Scientist: The target is diaminobutyrate--2-oxoglutarate aminotransferase from a Planctomycetota bacterium.

Target sequence: MRLRGACLRLPVTEPTSLIESIFWDCLGHKHYTRLEGGAAEPEYFPADTAASRPARIVYRQNFIASAFHEVAHWCIAGAQRRKQADFGYWYEGDGRDQQAQGRFLQVEVRPQAVESFFHAAWGSTFHPSLDNLHGPAGDVRAFAQAIADERQRLQRQCLPPRAAIFAQALANAPQGDSKP

Starting nanobody, numbered sequentially: QVQLVETGGGLVQTGGSLRLSCKASGRISSIHRMGWFRQAPGKERDFVAKIVVLVGITTYADSVKGRFTISRDNASNMVYLLMNNLKPEDTAVYYCAAQRPRESENELRPEYDYWGQGTQVTVSS

The predicted pose of the binder on its target:
Amino acid sequence: MRLRGACLRLPVTEPTSLIESIFWDCLGHKHYTRLEGGAAEPEYFPADTAASRPARIVYRQNFIASAFHEVAHWCIAGAQRRKQADFGYWYEGDGRDQQAQGRFLQVEVRPQAVESFFHAAWGSTFHPSLDNLHGPAGDVRAFAQAIADERQRLQRQCLPPRAAIFAQALANAPQGDSKP
Amino acid sequence: QVQLVETGGGLVQTGGSLRLSCKASGRISSIHRMGWFRQAPGKERDFVAKIVVLVGITTYADSVKGRFTISRDNASNMVYLLMNNLKPEDTAVYYCAAQRPRESENELRPEYDYWGQGTQVTVSS
């Protein structure tokens, strides 16, 4: 039964649909890049200008955290990096040895600090991601602290430019503001 | 259980300034966002400004941009609204509000969970 009034502009069926629209409006249009869900694994596809296809930031299923994680990596990636397909270092497989885990932690602190801004701006809870490791895992608390320290550094100095735009757009989204 | 108490309202002439304060107490670790709303007599409550507590990102209604500034002092759990260049149409009861984090990814339009009792701001011509 459909009980919605004819004058309503709704509904937005999923939060990720709204997040994808926010991304397009604030960044995607300018950078010719779309944020898309529904994949089993995240992936980045560069633009195909000959086919008039935008680049695609593909996140896992309908998970908000996956969308923010991929956008955070995209915001840090340089222009040359964004011309390449990326299935690699964003998504190193499970079973990392201790040395690979150390490098993962070093390269993941800044993207996850940026991701934490997106969660804060949106109103969701950030959880550090270490993923399934079969070798020695790093101290989750130490990793979480490193992310928090980097977040504070970014607050003092500034987010990467694209991340600042997206975080502001997320914070601006209507969340009960138009009518109390 | 969060309690919000506003102070700083009063009477001011057009062009003047006021600073509103909102003190949060209770389970303040559950506050994600704080904001100011206002309600003139006979009108609906309108959004004024909000701040994301953890990271300090601010958002303003168009009618107050450039005139009003929201800020937060983490040490005192205070949120402020500095109102400059006040106009008669700014006359209203001003409410502080606070929002919990979303508990579900399907919460597209979470409401503010906690409200203060309000403080009157009157701008005389």
């Amino acid at each position: 039964m459909r009980l919605r009034g004819a004058c309503l502009r709704l509904p937005v069926t999923e939060p990720t649909s709204l997040i994808e629209s926010i991304f397009w409006d604030c960044l995607g249009h300018k950078h010719y890049t779309r944020l898309e869900g529904g994949a089993a694994e995240p992936e980045y596809f560069p633009a195909d200008t000959a086919a008039s296809r935008p680049a695609r930031i593909v996140y896992r299923q309908n998970f908000i955290a996956s969308a923010f994680h991929e956008v955070a990596h995209w915001c840090i990636a340089g222009a040359q990096r964004r011309k390449q397909a990326d299935f690699g270092y964003w998504y190193e497989g499970d079973g990392r040895d201790q040395q690979a885990q150390g490098r993962f932690l070093q390269v993941e602190v800044r993207p996850q600090a940026v991701e934490s801004f997106f969660h804060a701006a949106w109103g969701s809870t950030f959880h550090p991601s270490l993923d399934n490791l079969h070798g020695p895992a790093g101290d989750v608390r130490a990793f979480a602290q490193a992310i928090a320290d980097e977040r504070q550094r970014l607050q003092r100095q500034c987010l990467p430019p694209r991340a600042a735009i997206f975080a502001q757009a997320l914070a601006n989204a209507p969340q009960g503001d138009s009518k109390p | 259980q969060v309690q919000l108490v506003e102070t700083g309202g009063g009477l001011v002439q057009t062009g003047g300034s006021l600073r509103l304060s909102c003190k949060a107490s209770g389970r303040i670790s559950s506050i994600h966002r704080m904001g100011w709303f206002r309600q003139a007599p006979g009108k609906e409550r309108d959004f004024v400004a909000k701040i994301v507590v953890l990271v300090g990102i601010t958002t303003y209604a168009d009618s107050v941009k450039g005139r009003f500034t929201i800020s937060r002092d983490n040490a005192s759990n205070m949120v402020y609204l500095l109102m400059n260049n006040l106009k008669p149409e700014d006359t209203a009861v001003y409410y502080c509000a606070a929002q919990r984090p979303r508990e579900s990814e399907n919460e597209l339009r979470p409401e503010y969970d906690y409200w203060g009792q309000g403080t009157q701001v009157t701008v005389s011509s």

Colleague: All structures and binding effects here are computed, not measured.

Scientist: How would G to A at position 56, plus R to T at 102, change the binder's engagement with the target?

Colleague: Predicted engagement is about unchanged, so the starting design remains our template. In CDR2, A56 loses glycine's faint contact with target Q155. In CDR3, T102 gives up arginine's hydrogen bonds to target W122 and Q175, keeps the backbone bond to G123, and reaches S124 and T125, perhaps an even trade.

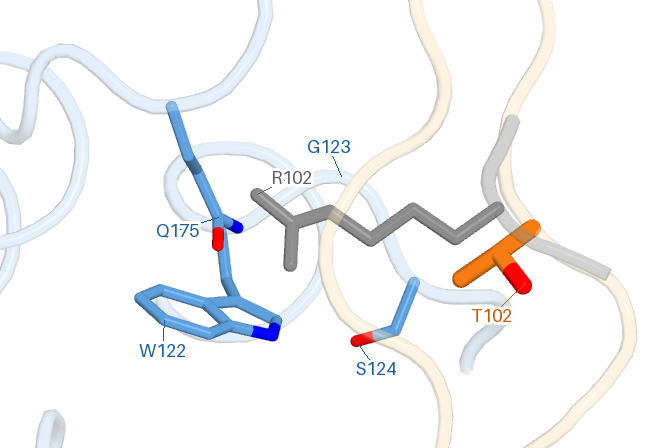
R to T at 102 beside target W122, G123, S124 and Q175, with the old side chain gray, the new orange and the target blue. Throughout, dashed lines are the polar contacts of just the one model drawn; the description keeps to bonds found in a majority of the models.

Scientist: What happens to binding with R to M at 102?

Colleague: Predicted binding improves, and this becomes the template. Methionine also drops the bonds to target W122 and Q175, but lies against W122 and G123 and keeps the backbone bond. A flexible, nonpolar chain seems to suit this spot.

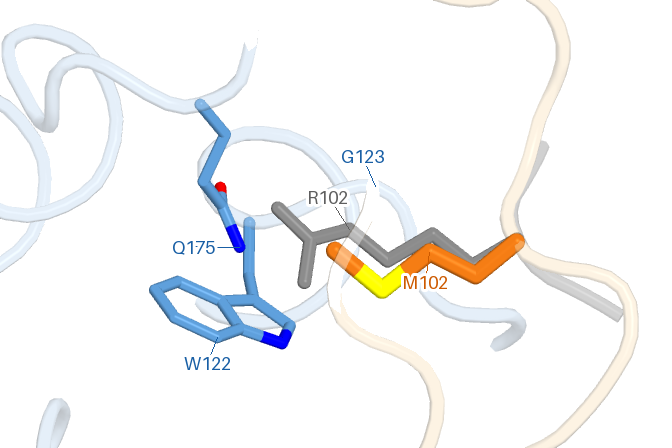
R to M at 102, with target W122, G123 and Q175.

Scientist: What are M to D at 102 and E to M at 107 likely to do?

Colleague: Sharply diminish predicted binding. D102 bonds through its backbone to target G123 and T125 but no longer covers W122, while 107 only grazes the target either way. Replacing nonpolar contact with a short, charged group may be costly, though the edits aren't separated.

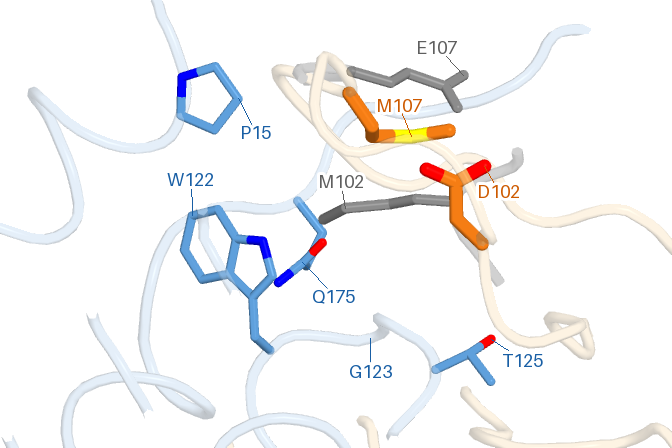
M to D at 102 and E to M at 107, with target P15, W122, G123, T125 and Q175.

Scientist: How would I to P at 57 change engagement?

Colleague: It greatly weakens predicted engagement. Isoleucine rests against target A167, Q168 and A171 on a helix; with proline, no reliable bound arrangement emerges. Proline restricts the backbone and lacks an amide hydrogen, so it may distort CDR2.

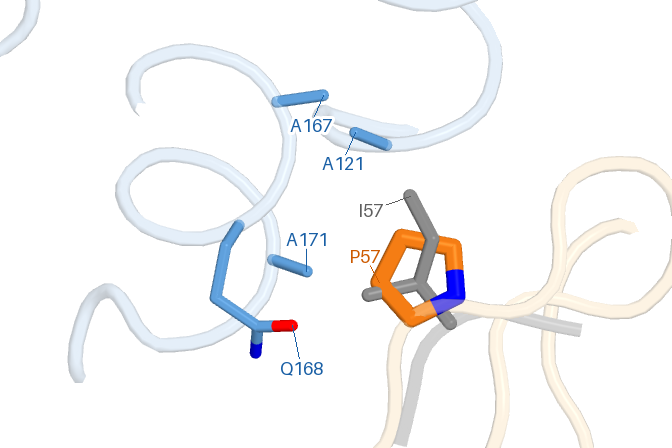
I to P at 57, with target A121, A167, Q168 and A171.

Scientist: What happens with T to E at 58 and T to Y at 59?

Colleague: Binding is expected to deteriorate severely. In the template, T58's backbone bonds to target Q168, and T59 touches and hydrogen-bonds to N172. The variant can't be placed with confidence, so added charge or bulk is only a possible explanation.

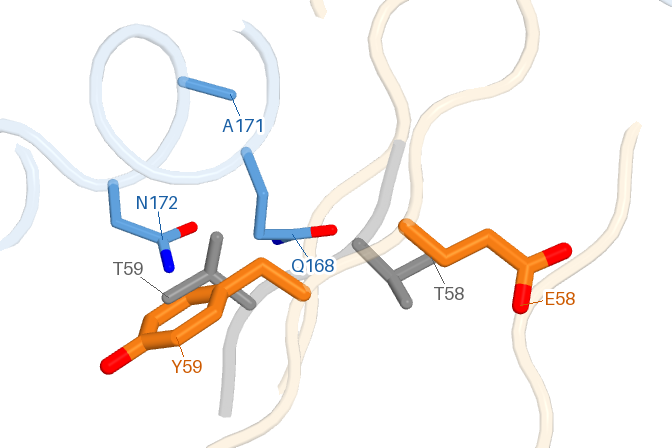
T to E at 58 and T to Y at 59, with target Q168, A171 and N172.

Scientist: What are T to S at 58 and Y to Q at 112 likely to do?

Colleague: Diminish predicted binding. S58 keeps the backbone bond to target Q168. Y112 in CDR3 lies against target G176 and bonds to D177, whereas glutamine merely brushes that loop. Binder K50 also loses its salt bridge to D177. That loosened loop could explain the decline, but S58 may contribute.

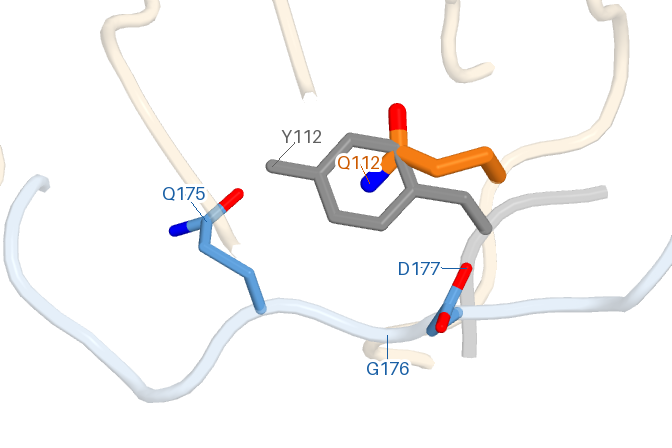
Y to Q at 112, with target Q175, G176 and D177.

Scientist: How would V to I at 55 and R to L at 109 change engagement?

Colleague: They strengthen predicted engagement, and both enter the template. I55 keeps valine's contacts with target F117 and A120, adds A121, and bonds through its backbone to Q155. L109 trades arginine's backbone bond to target G176 for one to Q175, and nestles against G123 and Q175. Either edit could help through fuller nonpolar contact.

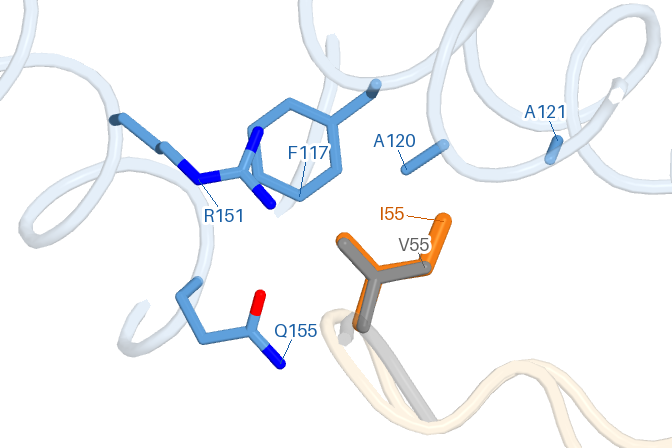
V to I at 55, with target F117, A120, A121, R151 and Q155.

Scientist: What happens with R to F at 33?

Colleague: Predicted binding deteriorates severely. This CDR1 arginine hydrogen-bonds to target A121's backbone. Phenylalanine touches A121 and G123 but cannot donate that bond, and binder K50 and I55 lose bonds to target A173 and Q155. The site appears to need a donor.

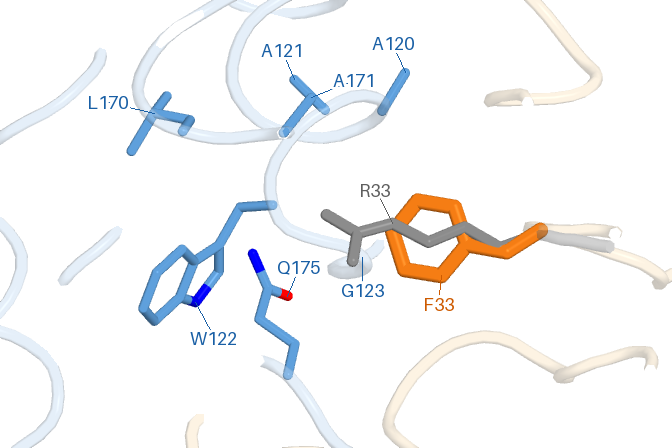
R to F at 33, with target A120, A121, W122, G123, L170, A171 and Q175.

Scientist: What's E to D at 111 likely to do?

Colleague: Little, by prediction, so the template stays. Glutamate only skims target G176 and P180, and aspartate skims G176. Shortening a peripheral side chain while keeping its charge presumably disturbs little.

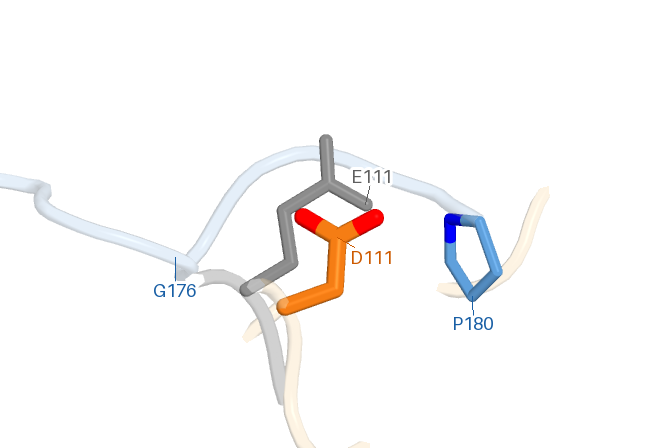
E to D at 111, with target G176 and P180.

Scientist: How would T to I at 58 and M to F at 102 change engagement?

Colleague: They greatly weaken predicted engagement. I58 retains the backbone bond to target Q168. F102 gains backbone bonding to T125 but loses W122, and binder I55 and L109 lose bonds to target Q155 and Q175. The rigid ring may fit poorly, though every variant that alters T58 also fares worse.

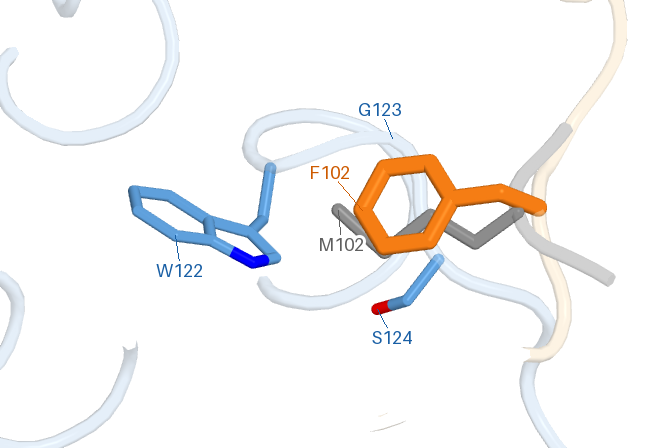
M to F at 102, with target W122, G123 and S124.

Scientist: What happens with P to L at 101?

Colleague: Predicted binding stays level, and the template is unchanged. Leucine presses against target G123, which proline only grazes, and binder H32 gains bonds to the A121 and W122 backbone. Binder L54, L108 and L109 lose contacts, perhaps offsetting that.

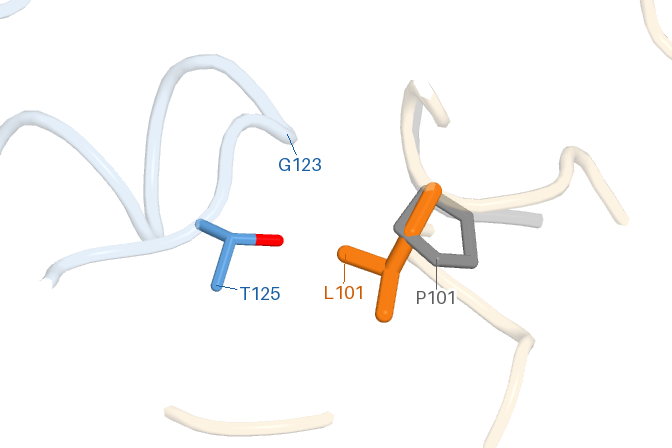
P to L at 101, with target G123 and T125.

Scientist: What are I to L at 57 and P to R at 101 likely to do?

Colleague: Enhance predicted binding, so both join the template. L57 keeps target A167 and A171 but releases Q168, and R101 only brushes G123 and T125. Binder H32 gains bonds to target A121 and W122, while R33 loses its bond to A121. The H32 bonds also appear with L101 without a benefit, so the contacts don't clearly explain the gain.

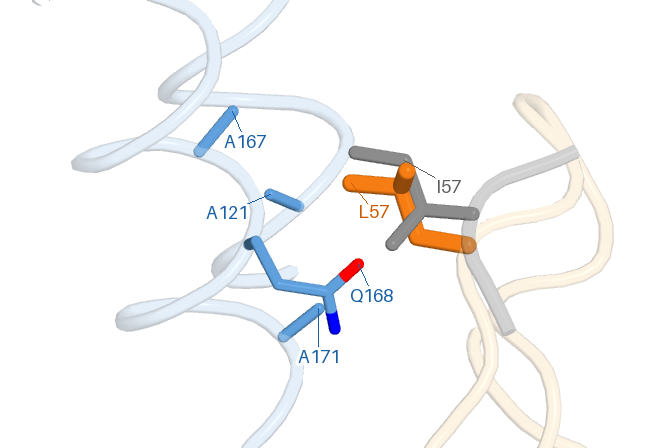
I to L at 57, with target A121, A167, Q168 and A171.

Scientist: How would R to F at 33 change engagement in this template?

Colleague: It greatly weakens predicted engagement again. Here arginine bonds to the backbone of target L170 and A171, while phenylalanine just rests against A171. Binder F37 loses contact with target D177, and K50 with N172. Although arginine's partners have changed, a donor still seems important.

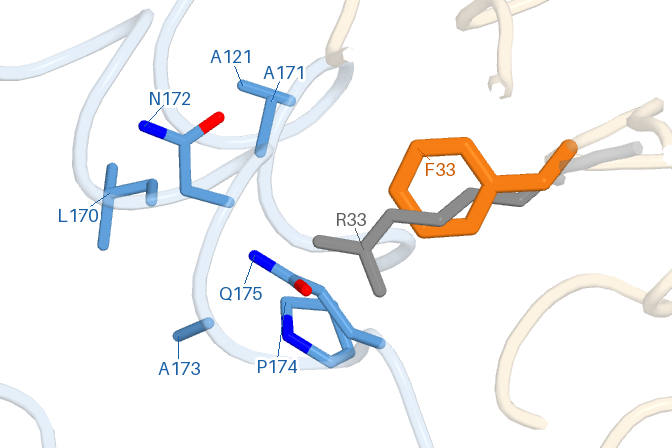
R to F at 33, with target A121, L170, A171, N172, A173, P174 and Q175.

Scientist: What happens with E to P at 105?

Colleague: Predicted binding stays level, so we keep the template. Glutamate's bonds to the backbone of target I64 and A65 vanish, and proline makes no lasting contact. Those bonds may be worth little, or binder Y112's new contact with target D177 may compensate.

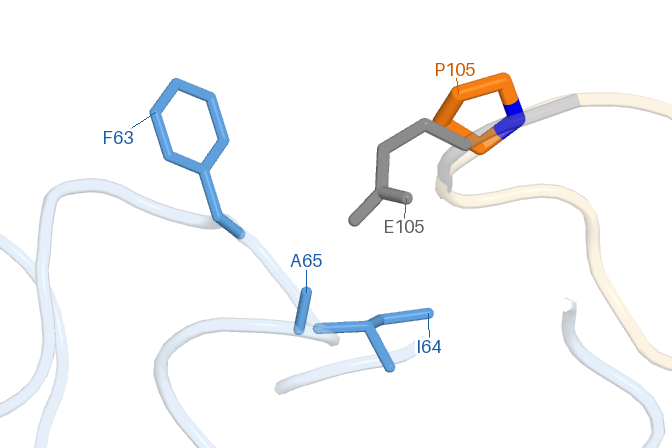
E to P at 105, with target F63, I64 and A65.

Scientist: What are H to A at 32 and Y to W at 112 likely to do?

Colleague: Little overall to predicted binding, and neither is carried forward. Alanine loses histidine's bonds to target A121 and W122. W112 stays against G176 and exchanges contact with Q175 for a bond to D177, while binder R33 regains its bond to A121. Gains may mask losses.

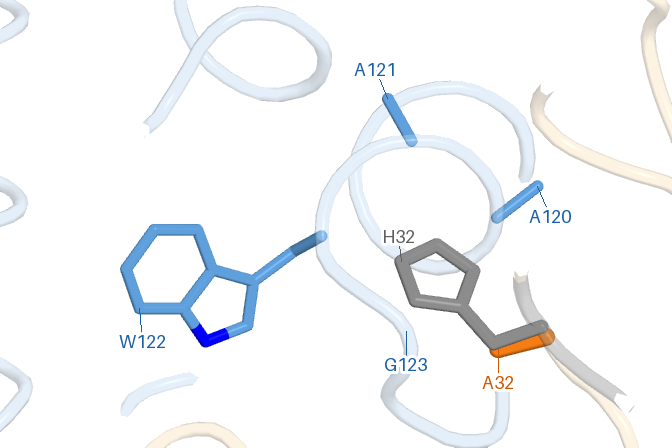
H to A at 32, with target A120, A121, W122 and G123.

Scientist: Which design is best overall?

Colleague: The current template, with I55, L57, R101, M102 and L109. It has a confidently modelled interface and is predicted to bind far better than the start.

Final sequence: QVQLVETGGGLVQTGGSLRLSCKASGRISSIHRMGWFRQAPGKERDFVAKIVVLIGLTTYADSVKGRFTISRDNASNMVYLLMNNLKPEDTAVYYCAAQRRMESENELLPEYDYWGQGTQVTVSS

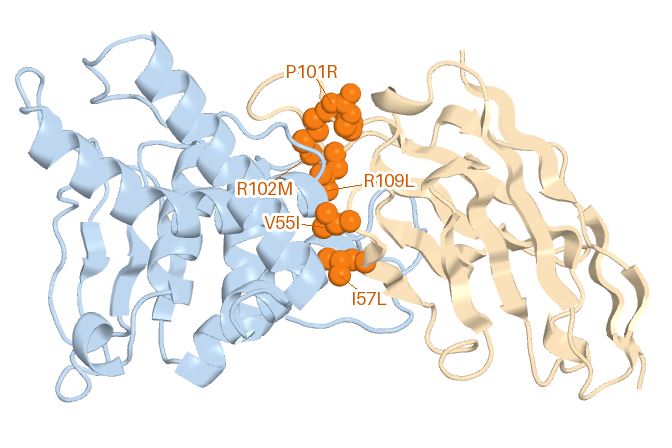
The final complex, with the target pale blue, the binder pale orange and changed side chains as orange spheres.

Scientist: What does this target want from a binder?

Colleague: The predictions favor aliphatic side chains at binder 55 and 57, against the helical patches at target F117, A120, A121, A167 and A171. They favor flexible methionine at 102 against target W122 through S124, with leucine at 109 nearby, though L109's benefit isn't separated from I55's.

Around that nonpolar contact, they favor arginine at binder 33 for bonding to target backbone, K50 paired with target D177, threonines at 58 and 59 beside target Q168 and N172, and probably an aromatic at 112. Binder 105 and 111 look more tolerant. They argue against phenylalanine at 33 and proline at 57 and, less certainly because those edits come in pairs, against aspartate or phenylalanine at 102, glutamine at 112, and replacing either threonine.